The target was UDP-N-acetylmuramoyl-L-alanyl-D-glutamate synthetase from a Chloroflexota bacterium.

Target sequence: MRAGVEGFGGVPHRLELVRTWGGAAWYNDSIATAPERAIAAICAFDEPLVLLLGGRDKKLPWDELATLIHQRVDHVILFGEAADLIERAIRSQASERPYTLARCEDLRQAVQAVAEVVEPGDVVLLSPGGTSFDAFRDFAERGEQYRLWVNELS

Starting binder sequence: MEEEFSLEERIEILREMIERMKVDTLRIEFPNGKTFRIRKDGVEYTFPDDESARRALNRFVNRYLERRARQ

Computed backbone of the complex, before any changes:
Amino acid sequence: MRAGVEGFGGVPHRLELVRTWGGAAWYNDSIATAPERAIAAICAFDEPLVLLLGGRDKKLPWDELATLIHQRVDHVILFGEAADLIERAIRSQASERPYTLARCEDLRQAVQAVAEVVEPGDVVLLSPGGTSFDAFRDFAERGEQYRLWVNELS
Amino acid sequence: MEEEFSLEERIEILREMIERMKVDTLRIEFPNGKTFRIRKDGVEYTFPDDESARRALNRFVNRYLERRARQ
């Protein structure tokens, strides 16, 4: 399990394994409130990735994350206030591989959308790159709700 | 699986997919700037009708149907 690579026994909302569902490992990295943190989270995995990005932008650059997404990520699902800005950053760069991009109204819908695209062996990664204040009290609440909604998947 | 679908059949399958995802729009991006944009109320193609794009879209649709069959 990939969680052990990050010093298992760790901190809630930091690369926290929530569940195996649909053959995929679903991780909570809600603490990633800046694009640089999402980059670090992506680099922790070698598996095919389904990435949830969103929240509120801190006026930080998304260019480097967009480059990495084109290299590593199969499915990008966007949510929250920053969704349009993130989409523009990703699409401003040429695609190196096939990938999908979808926008959801909120994180709950994003979890449902991811459930439709996961394959056995995938890693699903909530590493938003934006703050949670567009919809939540803090990143801990965002992570708690993500865990709840992932555990509701049937 | 090498099932051949008409363009209209592929679009209907993708509309079902976006309905299940509960999204208004799905973008499928391919190398060389080729893009399909599927919406609930219509379809836009950036490069819809060359043979390479048609084959890539067909492969994507077939993978989606295979996933649905396993679930």

Every structure and binding outcome described here was computed rather than measured.

The binder bearing M17F, R20H and M21I, all in its first helix, was predicted to engage the target less tightly than the starting design, which remained the reference. R20 had formed a salt bridge with target E116, M21 had rested against target A113, E116 and V117, and M17 had grazed V117. The candidate could not be placed reliably. Mostly neutral histidine may have been a poor substitute for arginine, but no edit was isolated.

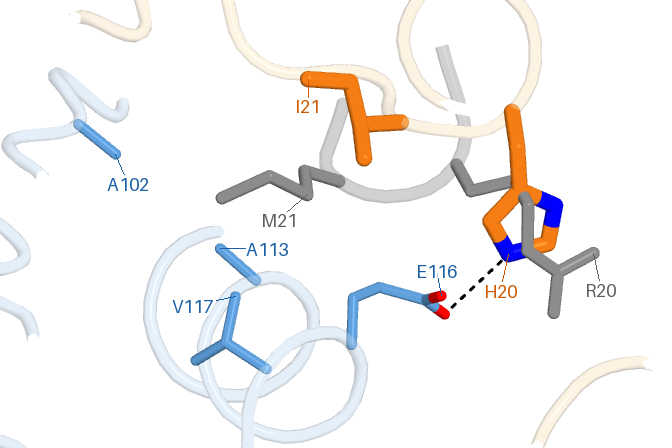
Binder edits M21I and R20H near target A113, E116 and V117, with old side chains gray, new ones orange and target residues blue. Only one of the repeated predictions is pictured each time, with dashes for its possible hydrogen bonds; the text goes by what most predictions agree on, which may be fewer bonds.

With K22G in a loop and A56D in the second helix, the binder ended up with better predicted binding. K22 had only brushed target Q109 and Q112, whereas G22 made a backbone hydrogen bond to Q109, perhaps helped by glycine's flexibility. Position 56 had no lasting target contact either way, and binder R70 gained contact with target P120. Both edits entered the reference.

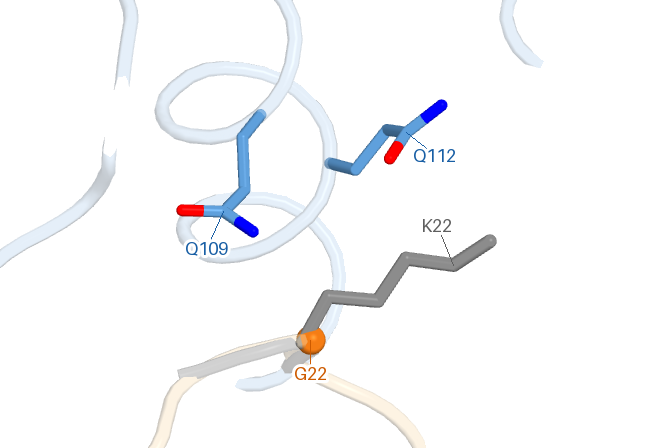
K22G beside target Q109 and Q112.

Introduced into that loop, G22F gave a severely compromised predicted affinity. Glycine's hydrogen bond to target Q109 gave way to an uncertain binding arrangement. A bulky ring may have crowded the site or restricted the loop.

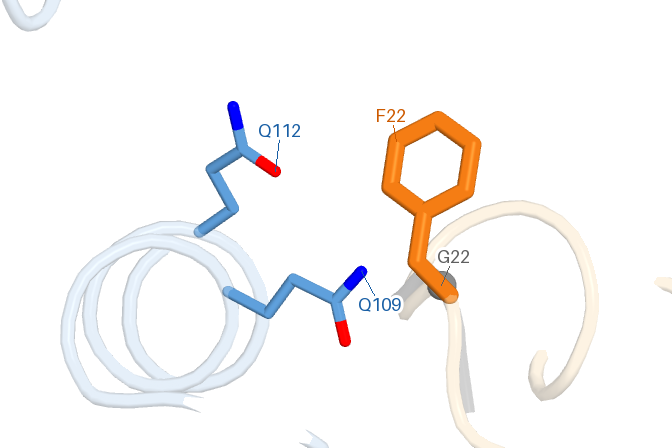
G22F beside target Q109 and Q112.

Next came E29D, in the binder's first strand, and modelled binding was diminished by it. Aspartate kept the backbone pairing and other contacts with target Y99 but lost the salt bridge to target R91. With the same charge and one carbon fewer, it probably fell short of the arginine.

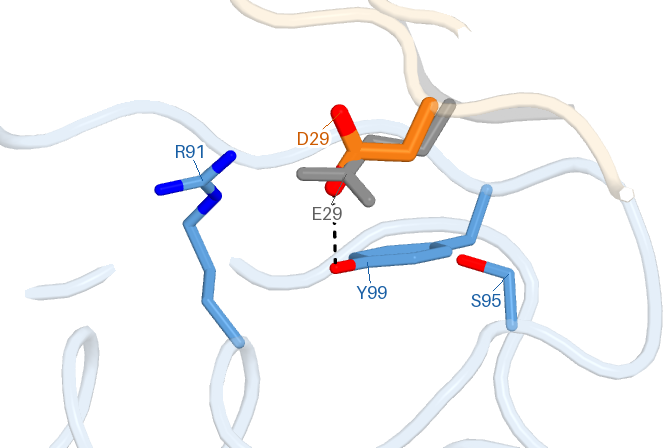
E29D with target R91, S95 and Y99.

The variant with E29W and, at the C-terminus, Q71V was a much weaker predicted binder than the reference. Tryptophan offered no charge for target R91, and valine could not reproduce the side-chain hydrogen bonding of glutamine, which had reached the backbone of target A115. No dependable complex emerged, and either edit could have been responsible.

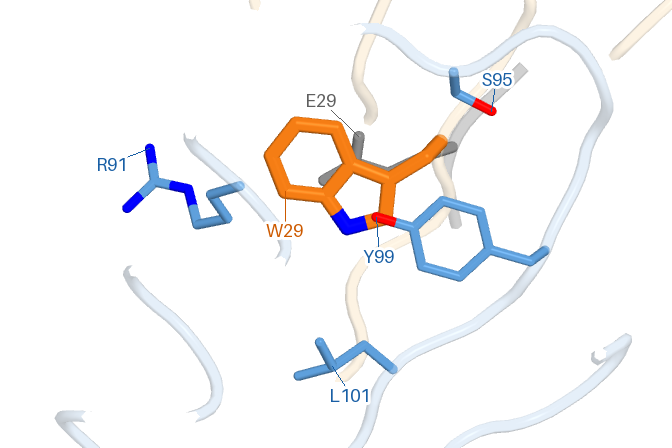
E29W near target R91, Y99 and L101.

Together, E29D, P31V and F60G left the binder's modelled hold far looser, with no settled position on the target. P31, in the first strand, had lain against target R97 and P98, and F60, in the second helix, against target T100. E29D alone had cost less, suggesting further harm from losing one or both rings.

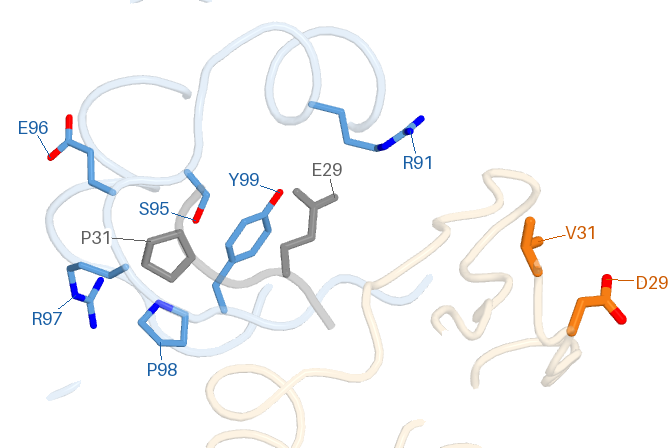
E29D and P31V overlaid on the reference pose, near target R91, R97, P98 and Y99.

The binder bearing F30Y in the first strand and R67Y and R68H in the second helix was expected to engage the target far less tightly. F30 had touched target P98, R67 had met target V117 and formed a salt bridge with E119, and R68 had lacked a regular partner. The new contacts were unresolved, so neither the added hydroxyl at 30 nor the lost charges could be singled out.

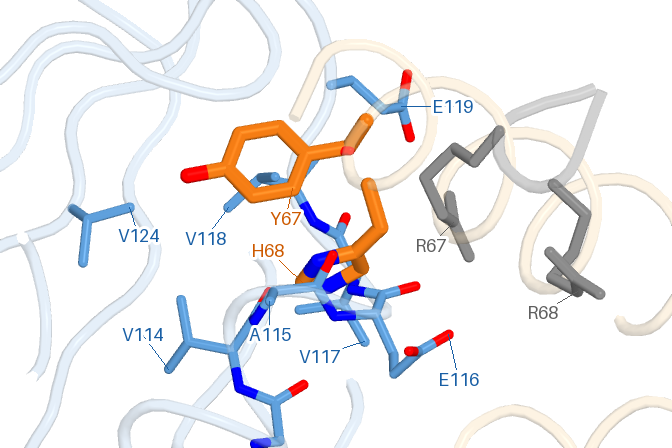
R67Y and R68H overlaid on the reference pose, near target E116, V117 and E119.

As for M21E and the strand edit I28S, the binder ended up binding much worse in the prediction, without a credible placement. M21 had leaned on target A113 and E116, and I28 on target T100. Both hydrophobic side chains became polar, and a glutamate at 21 may also have repelled E116.

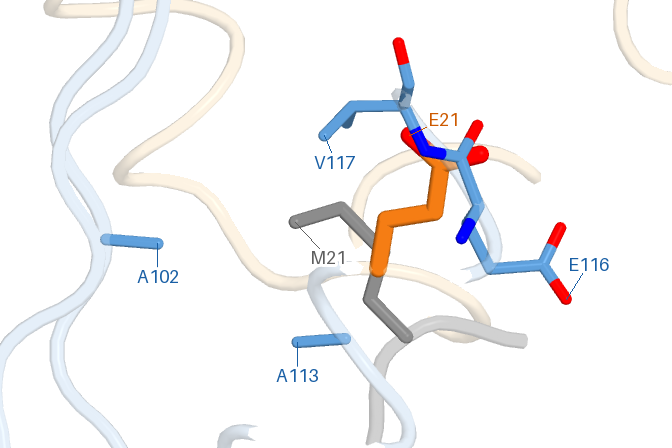
M21E overlaid on the reference pose, near target A113, E116 and V117.

Introduced alone, M21R sharply lowered the computed affinity and left the binding geometry uncertain. Although target E116 offered an opposite charge, methionine had also covered target A113. This helix position therefore seemed to need an uncharged, flexible side chain.

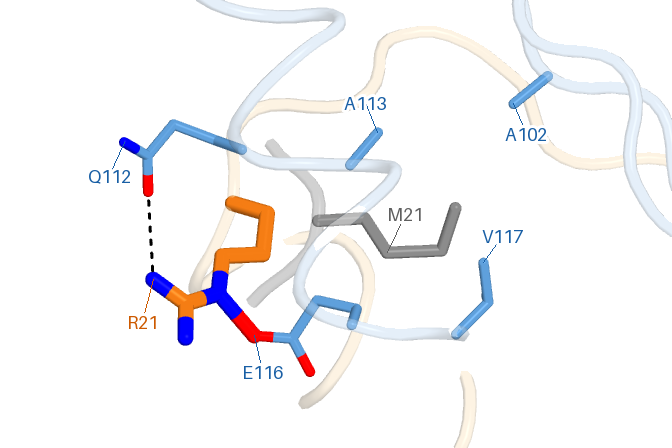
M21R near target A113, E116 and V117.

The neighbouring edit R20D was examined next, and predicted binding was greatly diminished by it. Arginine had lain along target E116 and paired with its charge. No reliable complex was obtained with aspartate, which plausibly turned attraction into repulsion.

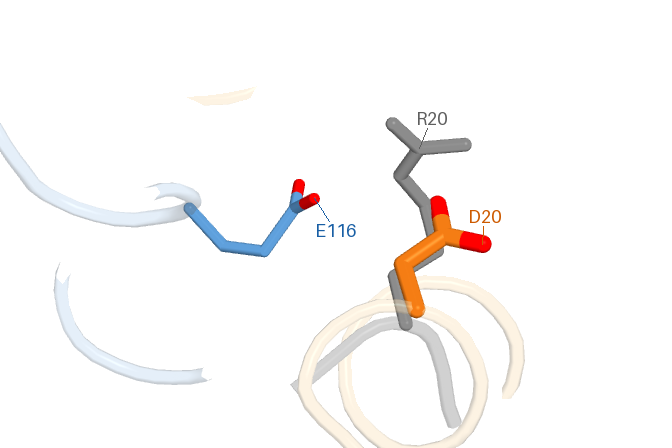
R20D beside target E116.

The variant with E29I, F30L and the second-helix edit R63K was a weaker predicted binder than the reference. I29 preserved backbone pairing with target Y99 but lost another hydrogen bond to it and the salt bridge to R91. L30 only skimmed target S95 and P98, and binder I28 lost contact with target T100. K63 formed a salt bridge with target E119, which R63 had scarcely reached, but this apparently did not offset the losses along the strand.

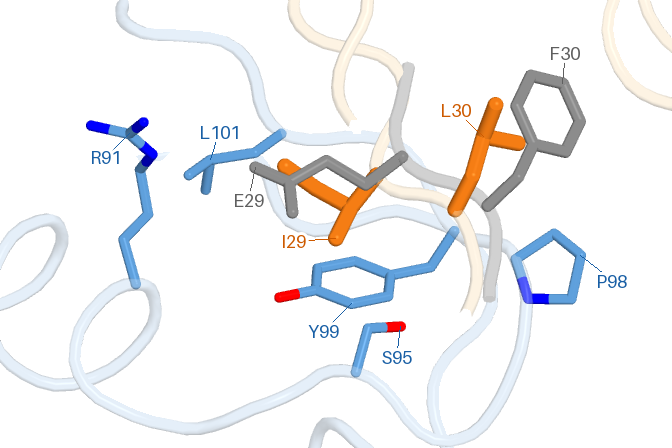
E29I and F30L near target R91, S95, P98 and Y99.

M21Q, F30Q and R67L left the predicted hold much looser and the binder's position unclear. Polar amides replaced the hydrophobic groups against target A113 and P98, while leucine removed the charge facing target E119. Any of these could have contributed.

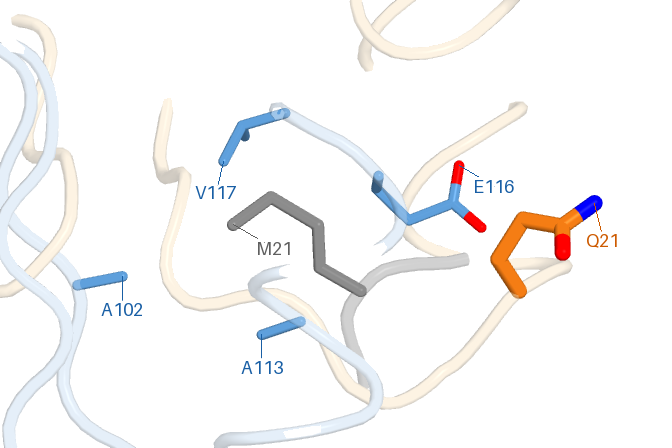
M21Q overlaid on the reference pose, near target A113, E116 and V117.

The binder bearing L26I, F30V and R67S was modelled as engaging the target far less tightly. L26, in the first strand, had made only glancing contact with target T100, L101 and A102. The smaller valine and serine may have failed to reach target P98 and E119, respectively, but no trustworthy complex was available to confirm this.

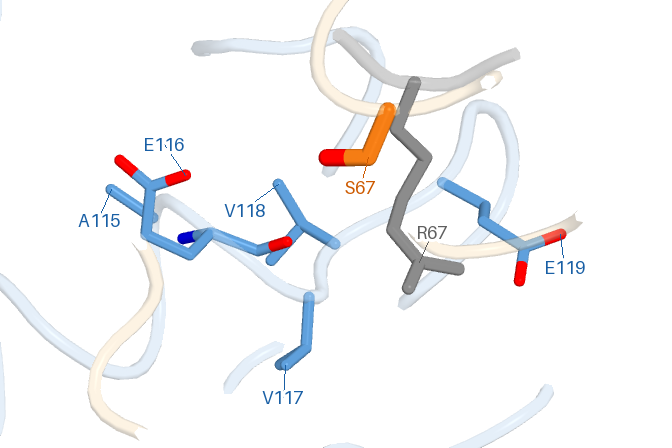
R67S overlaid on the reference pose, near target V117 and E119.

With R27E, in the first strand, the binder ended up with far worse predicted binding. R27 had paired its backbone with target L101 and formed a salt bridge with target E87, despite lying against the like-charged R91. Glutamate yielded no convincing arrangement, suggesting that complementing E87 mattered more than relieving repulsion from R91.

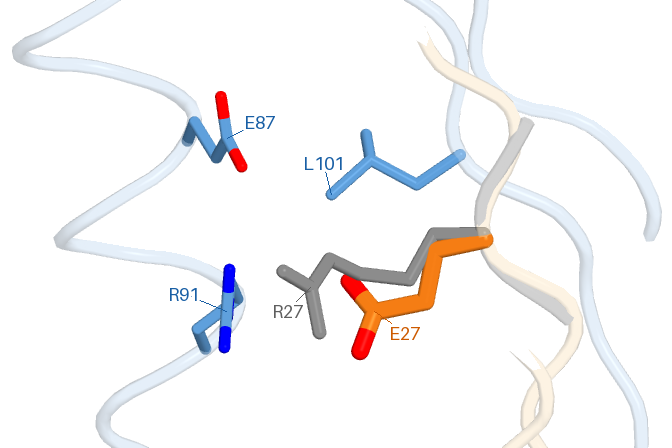
R27E with target E87, R91 and L101.

Introduced together, T25S in the first strand, N32K in the following loop and R67K gave a greatly improved predicted affinity. K67 gave up the salt bridge to target E119, instead hydrogen bonding to the backbone of E116 and lying along E116, V117 and V118. Binder Y64 gained a hydrogen bond to E116 and binder R63 settled against E119, while R70 left target P120. S25 just brushed target A102, and position 32 still had no stable partner. The second helix seemed to have found a better fit, though no single edit could be credited, and all three joined the reference.

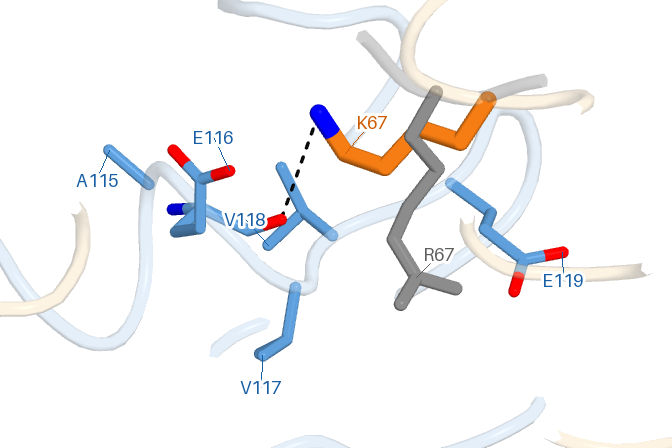
R67K with target A115, E116, V117, V118 and E119.

The loop edit V23A followed, and modelled binding was enhanced by it. Valine had grazed target A102, R103, C104 and A113, and alanine grazed only R103 and C104. Yet binder D24 gained a backbone hydrogen bond with R103, and binder M21 one with A113. The smaller side chain may have let the backbones approach, outweighing lost contacts of binder M21, E29 and R63 with target V117, Y99 and E119, respectively. The edit was kept.

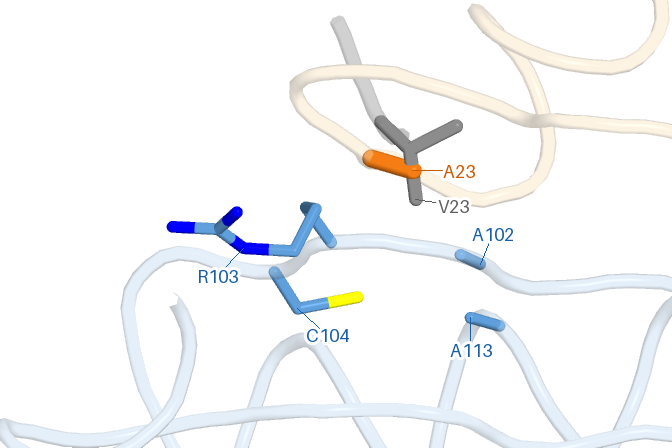
V23A near target A102, R103, C104 and A113.

The best design overall carried K22G, V23A, T25S, N32K, A56D and R67K, and was predicted to bind far better than the start, with a confidently modelled interface.

Final binder sequence: MEEEFSLEERIEILREMIERMGADSLRIEFPKGKTFRIRKDGVEYTFPDDESARRDLNRFVNRYLEKRARQ

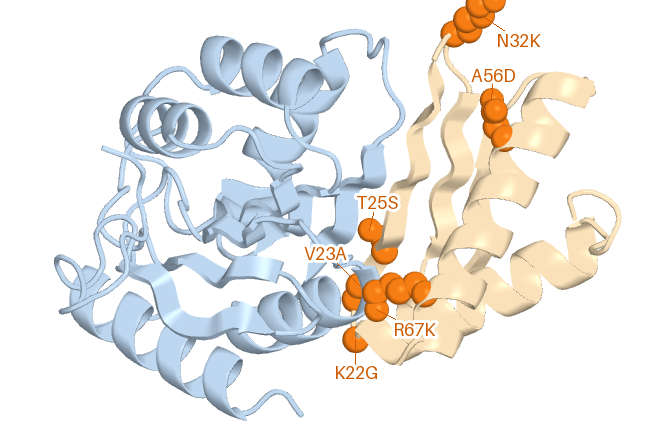
The final complex, with the target pale blue, the binder pale orange and side chains that differ from the start as orange spheres.

The predictions favored a binder strand pairing with the target's backbone, through D24 and S25 to target R103, R27 to L101 and E29 to Y99. They favored a positive side chain at 27 for target E87 and a full-length glutamate at 29 for target R91. Hydrophobic I28, F30, P31 and F60 covered target P98 and T100, although they were edited only in combinations.

On the binder's helices, the models preferred R20 and Y64 against target E116, methionine at 21 over target A113, a positive residue at 63 near target E119, and K67 reaching the backbone of target A115 and E116. Small residues suited loop positions 22 and 23. The predictions argued against acids at 20 and 27, charge at 21, an aromatic ring at 22, and a shortened or uncharged side chain at 29.